The starting design was a helical minibinder of 74 residues, directed against a bacterial gamma-butyrobetaine hydroxylase-like N-terminal domain-containing protein. All structures and binding outcomes described here were computer predictions, and none was measured.

Target sequence: MKSIMLFESELAIDWGANKTTTISYVRLRELCPCAMCSGETDALGNTYGGKKETPKKNLIITQYKGVGHYGLQFFFSDGHKDGIYTFELLKTL

Starting binder sequence: GRSSRMRRIFRRSMRRAYRRLRRLLRSSELKRLLDEAFDIIEDMEDNMADDDDEELQRLTRLMNRVIRIFDALN

Computed backbone of the complex, before any changes:
Amino acid sequence: MKSIMLFESELAIDWGANKTTTISYVRLRELCPCAMCSGETDALGNTYGGKKETPKKNLIITQYKGVGHYGLQFFFSDGHKDGIYTFELLKTL
Amino acid sequence: GRSSRMRRIFRRSMRRAYRRLRRLLRSSELKRLLDEAFDIIEDMEDNMADDDDEELQRLTRLMNRVIRIFDALN
Repeated sequence: MKSIMLFESELAIDWGANKTTTISYVRLRELCPCAMCSGETDALGNTYGGKKETPKKNLIITQYKGVGHYGLQFFFSDGHKDGIYTFELLKTL
Repeated sequence: GRSSRMRRIFRRSMRRAYRRLRRLLRSSELKRLLDEAFDIIEDMEDNMADDDDEELQRLTRLMNRVIRIFDALN
């Protein structure tokens, strides 16, 4: 990750080599990979739990922290902070 | 390059924030101040070196603080 910028309603990450992620905070929140948002999947492919809540339109990221050398934790203005987004995931967005 | 992808994203975000804030402000004086603030930010970006990511980050933080100030006045 070369750089990250937080704009008014969207996140931008420069990975270098002309690769950039641009994603709105609302969409990023919708895609939160934590167990509370996406649920848990058993060995048979069944998913249990998870809560698909529609984020508010004015959602923002108030801070972010690096996690190891593989991802970021985002702190959302709705209080949600449980998701750890891997760099591999963020590059697909 | 002359106009990096991050600079293009910055300019798009700047224009979007400006349009939103100008629509919300009711005072002619506040609208004039907003116009002046965003003209300064635009000029700073225009005069910035093409590959200066650190300066673009500082300018983005400045823009975000300006946006927060005008949101608080609204």

The binder laid its first and third helices against the strands and connecting loop near the target's N-terminus. Its Met6, Leu56 and Gln57 rested on target Met5, while its Ile9, Phe10, Ser13, Thr60 and Met63 surrounded target Phe7. Binder Arg12 and Arg16 formed salt bridges with target Glu10, as did binder Arg20 with target Glu8, and binder Asn64 hydrogen-bonded to the backbone of target Leu6. This design was the initial template, meaning the best design so far, from which each candidate was made and against which it was compared.

The A17H/R20H variant was predicted to engage the target less strongly than the template did. In helix 1, His17 lay against target Glu8, which Ala17 had only grazed, but His20 gave up the salt bridge from Arg20 to that glutamate. Histidine is shorter than arginine and mostly uncharged, so the lost ion pair may have outweighed the new contacts. The template was kept.

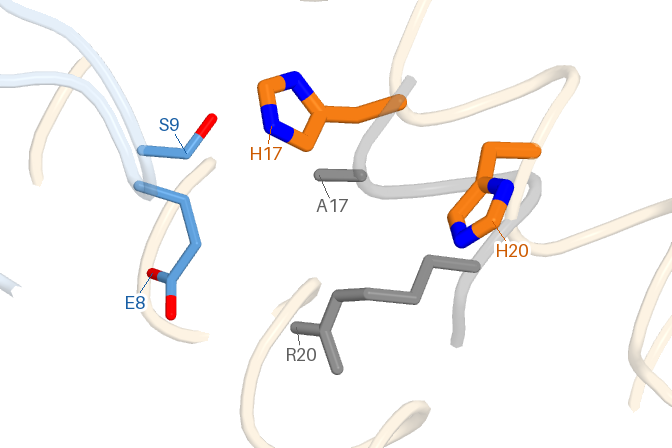
A17H and R20H beside target Glu8 and Ser9, with old side chains in gray, new ones in orange and target residues in blue. Each close-up shows one of several predicted models, with close polar atoms joined by dashes; the text goes by what most predictions agree on, which may be fewer bonds.

With E45F and D53M, the modelled complex formed about as readily as before. Position 45, in helix 2, had no lasting target contact with either side chain. In helix 3, Met53 removed a negative charge close to target Asp14 but only brushed target Met5. Relieving that repulsion brought no evident benefit in this pair, and neither replacement was retained.

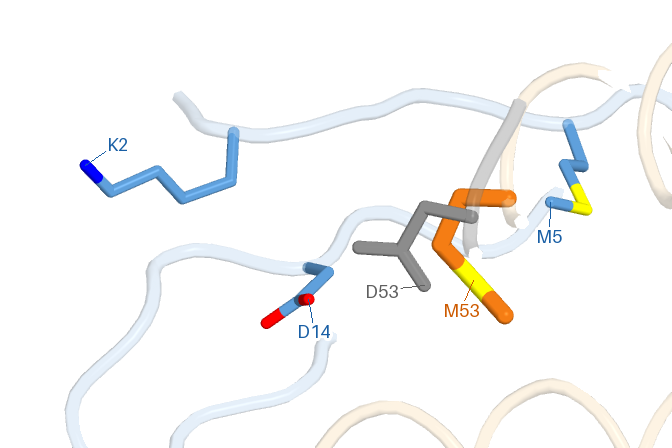
D53M with target Lys2, Met5 and Asp14.

F10Y and R20Q, both in helix 1, greatly weakened predicted binding and were discarded. The candidate could not be placed reliably on the target. Phe10 had packed against target Phe7, where an added hydroxyl might be hard to accommodate, and glutamine could not reproduce the salt bridge to target Glu8. Losing Arg20 had cost less in the histidine candidate, which cast suspicion on Tyr10 without isolating it.

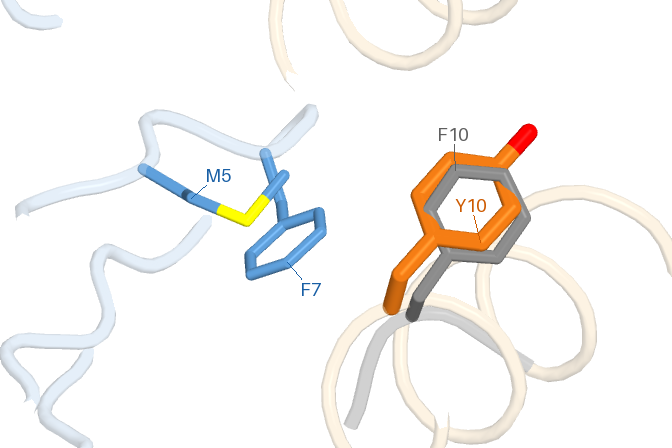
F10Y with target Met5 and Phe7.

Following R2N and D53F, the complex showed essentially unchanged predicted binding. Asn2, in the binder's N-terminal loop, made glancing contact with target Lys2 and Asp14. Phe53 exchanged the like-charge approach to Asp14 for packing on target Ser3 and Met5, while binder Met6 lost touch with Asp14. The additional packing yielded no net gain, and the template stood.

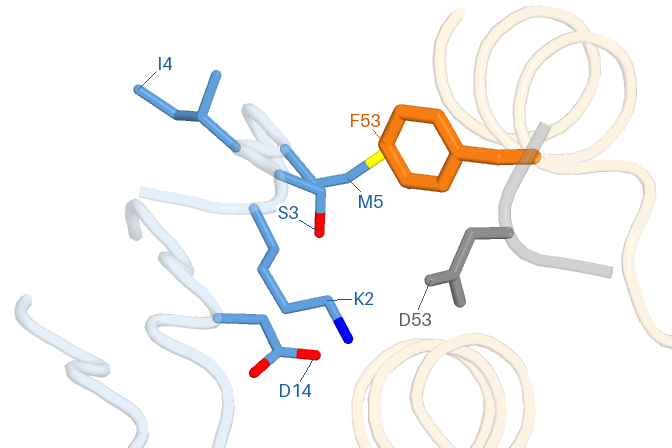
D53F with target Lys2, Ser3, Ile4, Met5 and Asp14.

The M6N/I9N variant was computed to engage the target far less strongly than the template did. No dependable bound arrangement emerged. Binder Met6 had covered target Met5, Ala12 and Asp14, and Ile9 had covered target Phe7 and Ala12. Short, polar amides were probably poor substitutes on this largely nonpolar surface, and the pair was dropped.

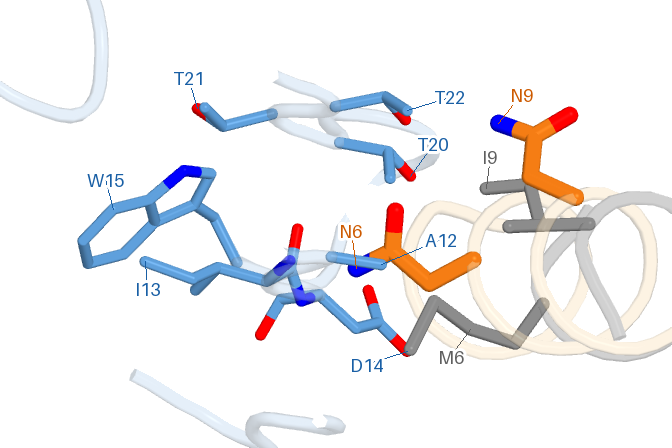
M6N and I9N laid onto the template's pose, with target Ala12, Asp14, Thr20 and Thr22 among the residues drawn.

Upon introduction of S13I and N64M, the complex was expected to form much less readily, and the candidate was set aside. Its position on the target was uncertain. Binder Ser13 had touched target Phe7, and Asn64 had hydrogen-bonded to the backbone of target Leu6, a bond that a methionine side chain cannot make. Either that loss or the extra bulk at position 13 could have contributed.

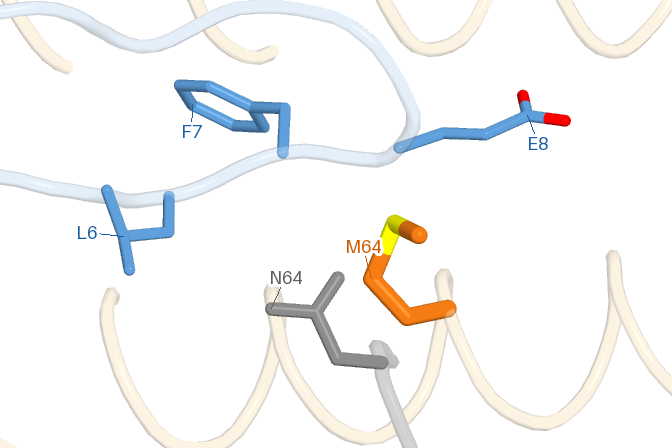
N64M with target Leu6, Phe7 and Glu8.

M6A and L56G in the binder sharply reduced predicted binding and were not kept. Again, no credible pose was found. Met6 and Leu56 had reached target Met5 from helices 1 and 3, respectively, so shortening both presumably stripped away much of its hydrophobic cover. Glycine may also have destabilized helix 3.

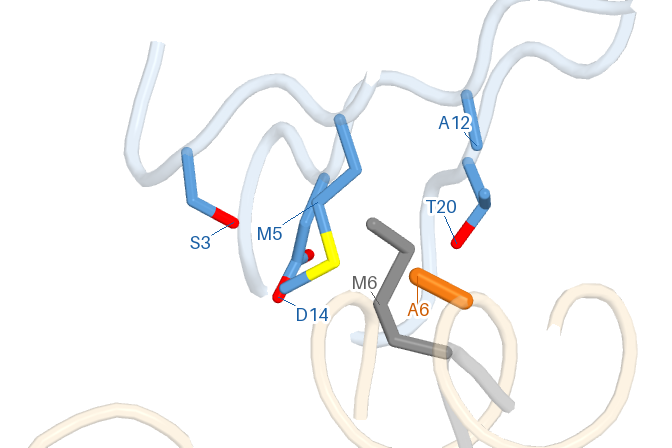
M6A laid onto the template's pose, with target Ser3, Met5, Ala12, Asp14 and Thr20.

After I9P and A17F, the complex showed severely impaired predicted binding, leaving the template in place. The binding geometry was unresolved. Proline lacks the backbone NH needed within a helix and may have distorted helix 1 where Ile9 had met target Phe7 and Ala12. Phe17 also added a large ring where alanine had just reached target Glu8.

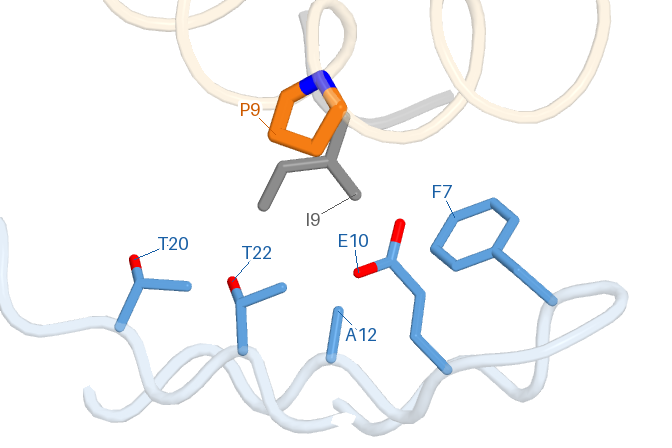
I9P laid onto the template's pose, with target Phe7, Glu10, Ala12, Thr20 and Thr22.

The E29R/T60V variant was predicted to engage the target more strongly than the template did. Position 29, in helix 2, remained away from the interface. In helix 3, Val60 packed on target Phe7 as Thr60 had, but with a methyl group in place of the hydroxyl, plausibly a better match for an aromatic ring. Binder Gln57 also gained a hydrogen bond to the backbone of target Ile4. Although their contributions were not separated, both replacements entered the template.

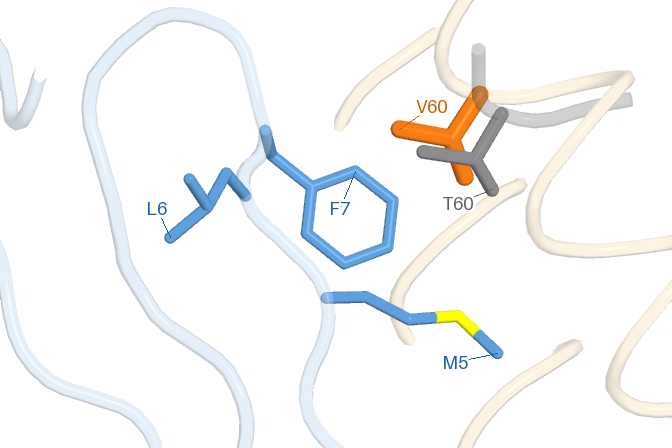
T60V with target Met5, Leu6 and Phe7.

With I9L and R12L, the modelled complex formed less readily. Binder Leu9 still met target Phe7 but no longer packed on target Ala12, and Leu12 abandoned the salt bridge to target Glu10 without finding another partner. Either loss from helix 1 could have explained the decline, and neither replacement was carried forward.

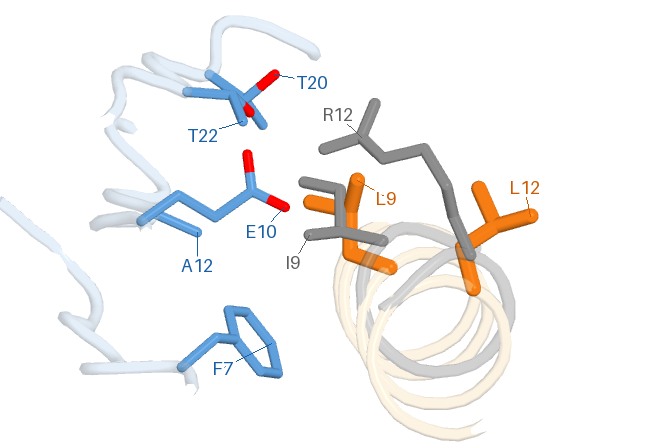
I9L and R12L with target Phe7, Glu10, Ala12, Thr20 and Thr22.

I9F and A17G weakened predicted binding by a large margin and were rejected. Binder Phe9 preserved the contacts with target Phe7 and Ala12 and extended to target Thr22, while Gly17, like alanine, scarcely reached target Glu8. Binder Arg5 lost a hydrogen bond to the backbone of target Asn18, but the contacts did not account for so large a decline. A strained fit of the ring or a glycine-weakened helix was possible.

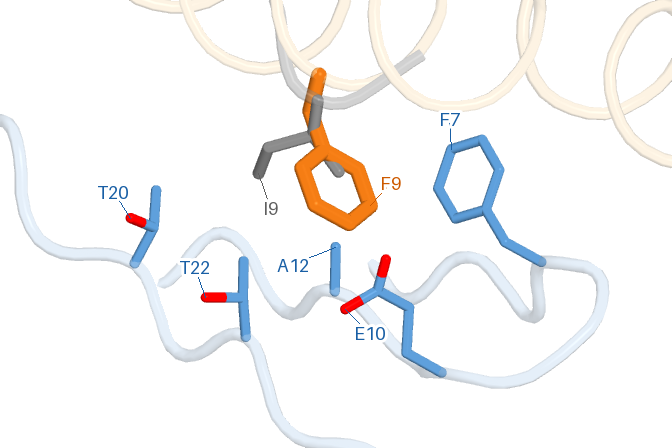
I9F with target Phe7, Glu10, Ala12, Thr20 and Thr22.

Following I40E and Q57N, the complex showed improved predicted binding, and this candidate became the template. Position 40, in helix 2, made no lasting target contact before or after. Asn57 kept the hydrogen bond to the backbone of target Ile4 and also packed on target Met5. Nearby, binder Asp53 gained a hydrogen bond to target Ser3 and packing on Met5. The shorter amide may have let helix 3 sit closer to the strand, although an indirect effect of Glu40 was not excluded.

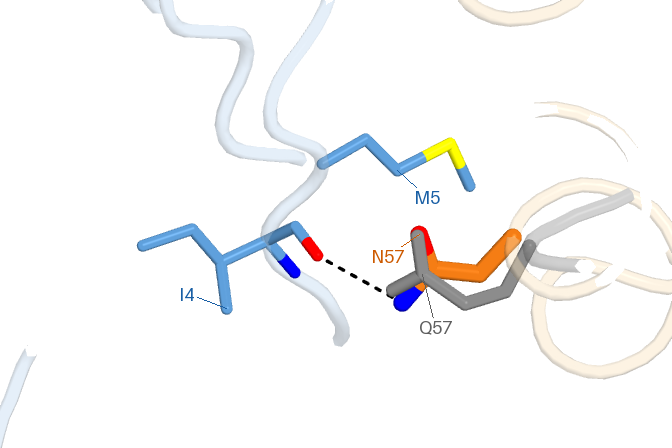
Q57N with target Ile4 and Met5.

The I9L/N64I variant was computed to engage the target less strongly than the template did and was not adopted. Binder Leu9 once more lost contact with target Ala12, suggesting that the branching of isoleucine fitted this spot better. Ile64 packed on target Phe7 and Glu8 but forfeited the hydrogen bond to the backbone of target Leu6. The bond between binder Asp53 and target Ser3 also disappeared.

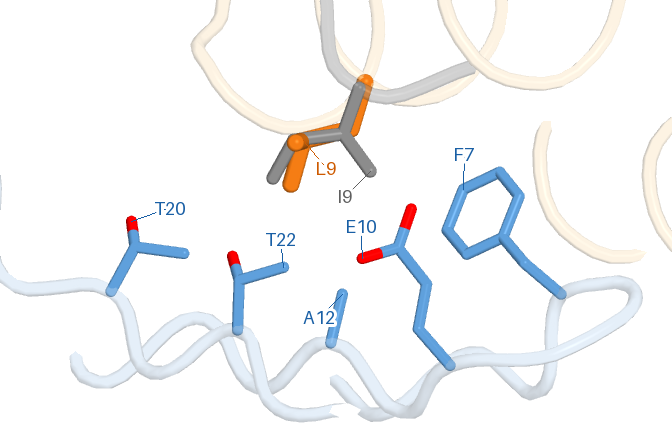
I9L with target Phe7, Glu10, Ala12, Thr20 and Thr22.

Upon introduction of R5P and S13I, the complex was predicted to form more readily, and both replacements joined the template. Pro5 rested on target Asp14, whereas Arg5 had rested on target Thr20, and it lay near the start of helix 1, where proline is usually tolerated. Ile13 offered target Phe7 a larger nonpolar surface than serine had and also reached target Glu10. Binder Ile9 gained packing on Thr20, Arg12 traded its salt bridge for a hydrogen bond to target Thr22, and Arg20 lost its salt bridge. Better packing apparently compensated for the missing ion pairs. The earlier decline with S13I/N64M therefore more likely reflected Met64, though the template had changed in between.

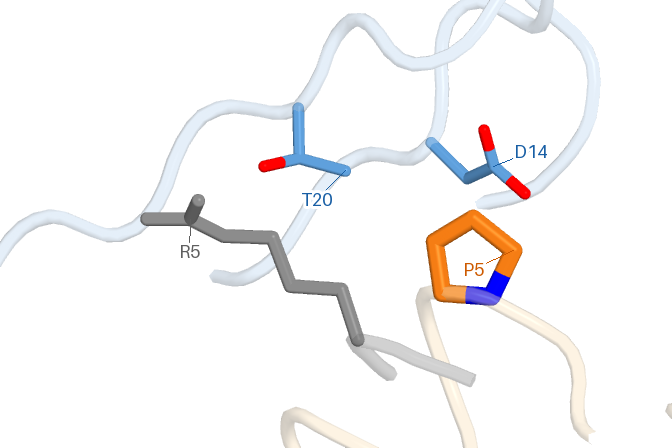
R5P with target Asp14 and Thr20.

M6N and R12Q in helix 1 greatly weakened predicted binding and were discarded. No trustworthy placement was obtained. In the template, Met6 spanned target Ser3, Met5, Ala12 and Ile13, and Arg12 hydrogen-bonded to target Thr22. The repeated decline whenever Met6 was shortened suggested a need for its long nonpolar side chain, although it was never replaced alone.

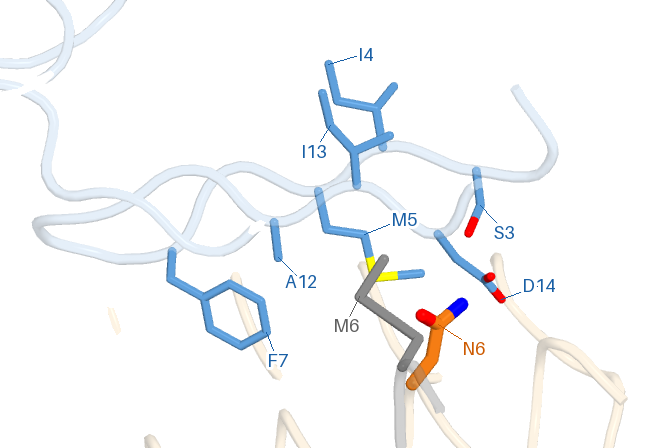
M6N laid onto the template's pose, with target Ser3, Met5, Ala12 and Ile13 among the residues drawn.

After I9S and R68F, the complex showed heavily impaired predicted binding, and the template was unchanged. Binder Ser9 only skimmed target Phe7 and Thr22, where isoleucine had packed on target Phe7, Ala12 and Thr20. Phe68, in helix 3, lost a marginal contact with target Glu8. The vacated hydrophobic space at position 9 seemed the likelier cause.

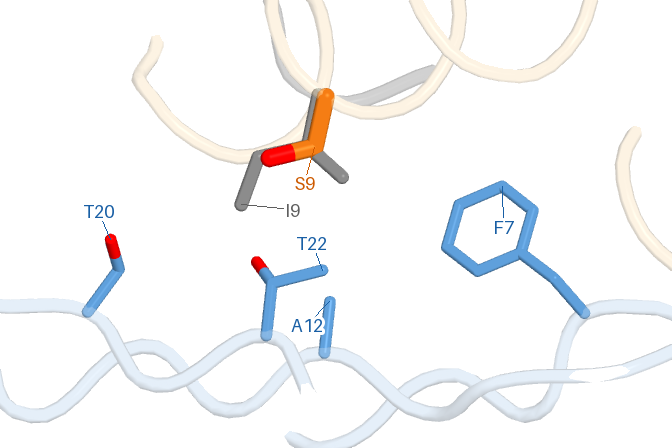
I9S with target Phe7, Ala12, Thr20 and Thr22.

The L56M/I67S variant was expected to engage the target less strongly than the template did and was dropped. In helix 3, Met56 maintained the packing on target Met5, but Ser67 hardly reached target Glu8, against which Ile67 had packed. Helix 1 contacts shifted too, with binder Pro5 leaving target Asp14 and Arg12 leaving target Thr22. Reduced cover of the target's loop offered a plausible explanation.

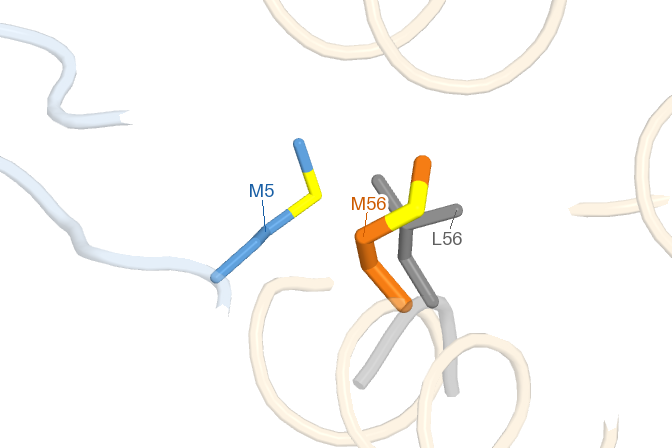
L56M with target Met5.

With D53M and N57Q, the modelled complex formed about as readily as before, so the template was retained. Binder Asp53 and Asn57 had both packed on target Met5, whereas Met53 and Gln57 touched it only lightly, with Gln57 also grazing target Ile4. The looser contacts carried no evident penalty, which tempered the case for Asn57 as the source of the earlier gain.

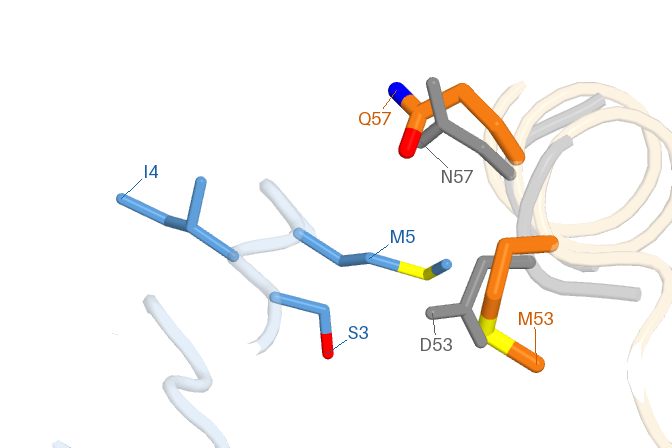
N57Q and D53M with target Ser3, Ile4 and Met5.

The best design overall combined R5P, S13I, E29R, I40E, Q57N and T60V. It was predicted to bind far better than the starting design, and its interface was modelled with confidence.

Final binder sequence: GRSSPMRRIFRRIMRRAYRRLRRLLRSSRLKRLLDEAFDEIEDMEDNMADDDDEELNRLVRLMNRVIRIFDALN

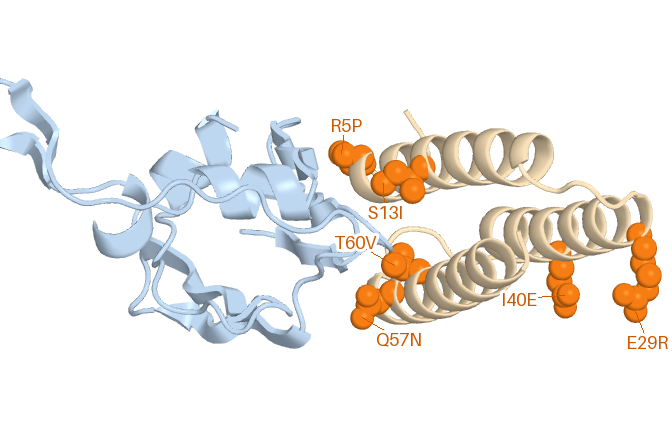
The whole final complex, with the target in pale blue, the binder in pale orange and side chains that differ from the start as orange spheres.

Because replacements came in pairs, preferences at single positions remained inferences. The predictions favored a nonpolar enclosure of target Phe7, supplied by binder Ile9, Phe10, Ile13, Val60 and Met63, together with cover of target Met5 by binder Met6 and Leu56. Position 6 appeared to need a long hydrophobic side chain and position 9 the particular shape of isoleucine, both reaching target Ala12. At the target's loop, the favored design kept Asn64 for hydrogen bonds to the backbone of Leu6 and Glu8, and Ile67 for packing on Glu8.

Binder Arg16 preserved a salt bridge to target Glu10, but the ion pairs of Arg12 and Arg20 were dispensable in the best model. Position 53 tolerated acidic, aliphatic and aromatic side chains, and proline was accommodated at position 5. The predictions disfavored candidates with small or polar residues at binder positions 6, 9 or 67, tyrosine at position 10, a nonpolar residue at position 64, or glycine or proline within the body of a contacting helix.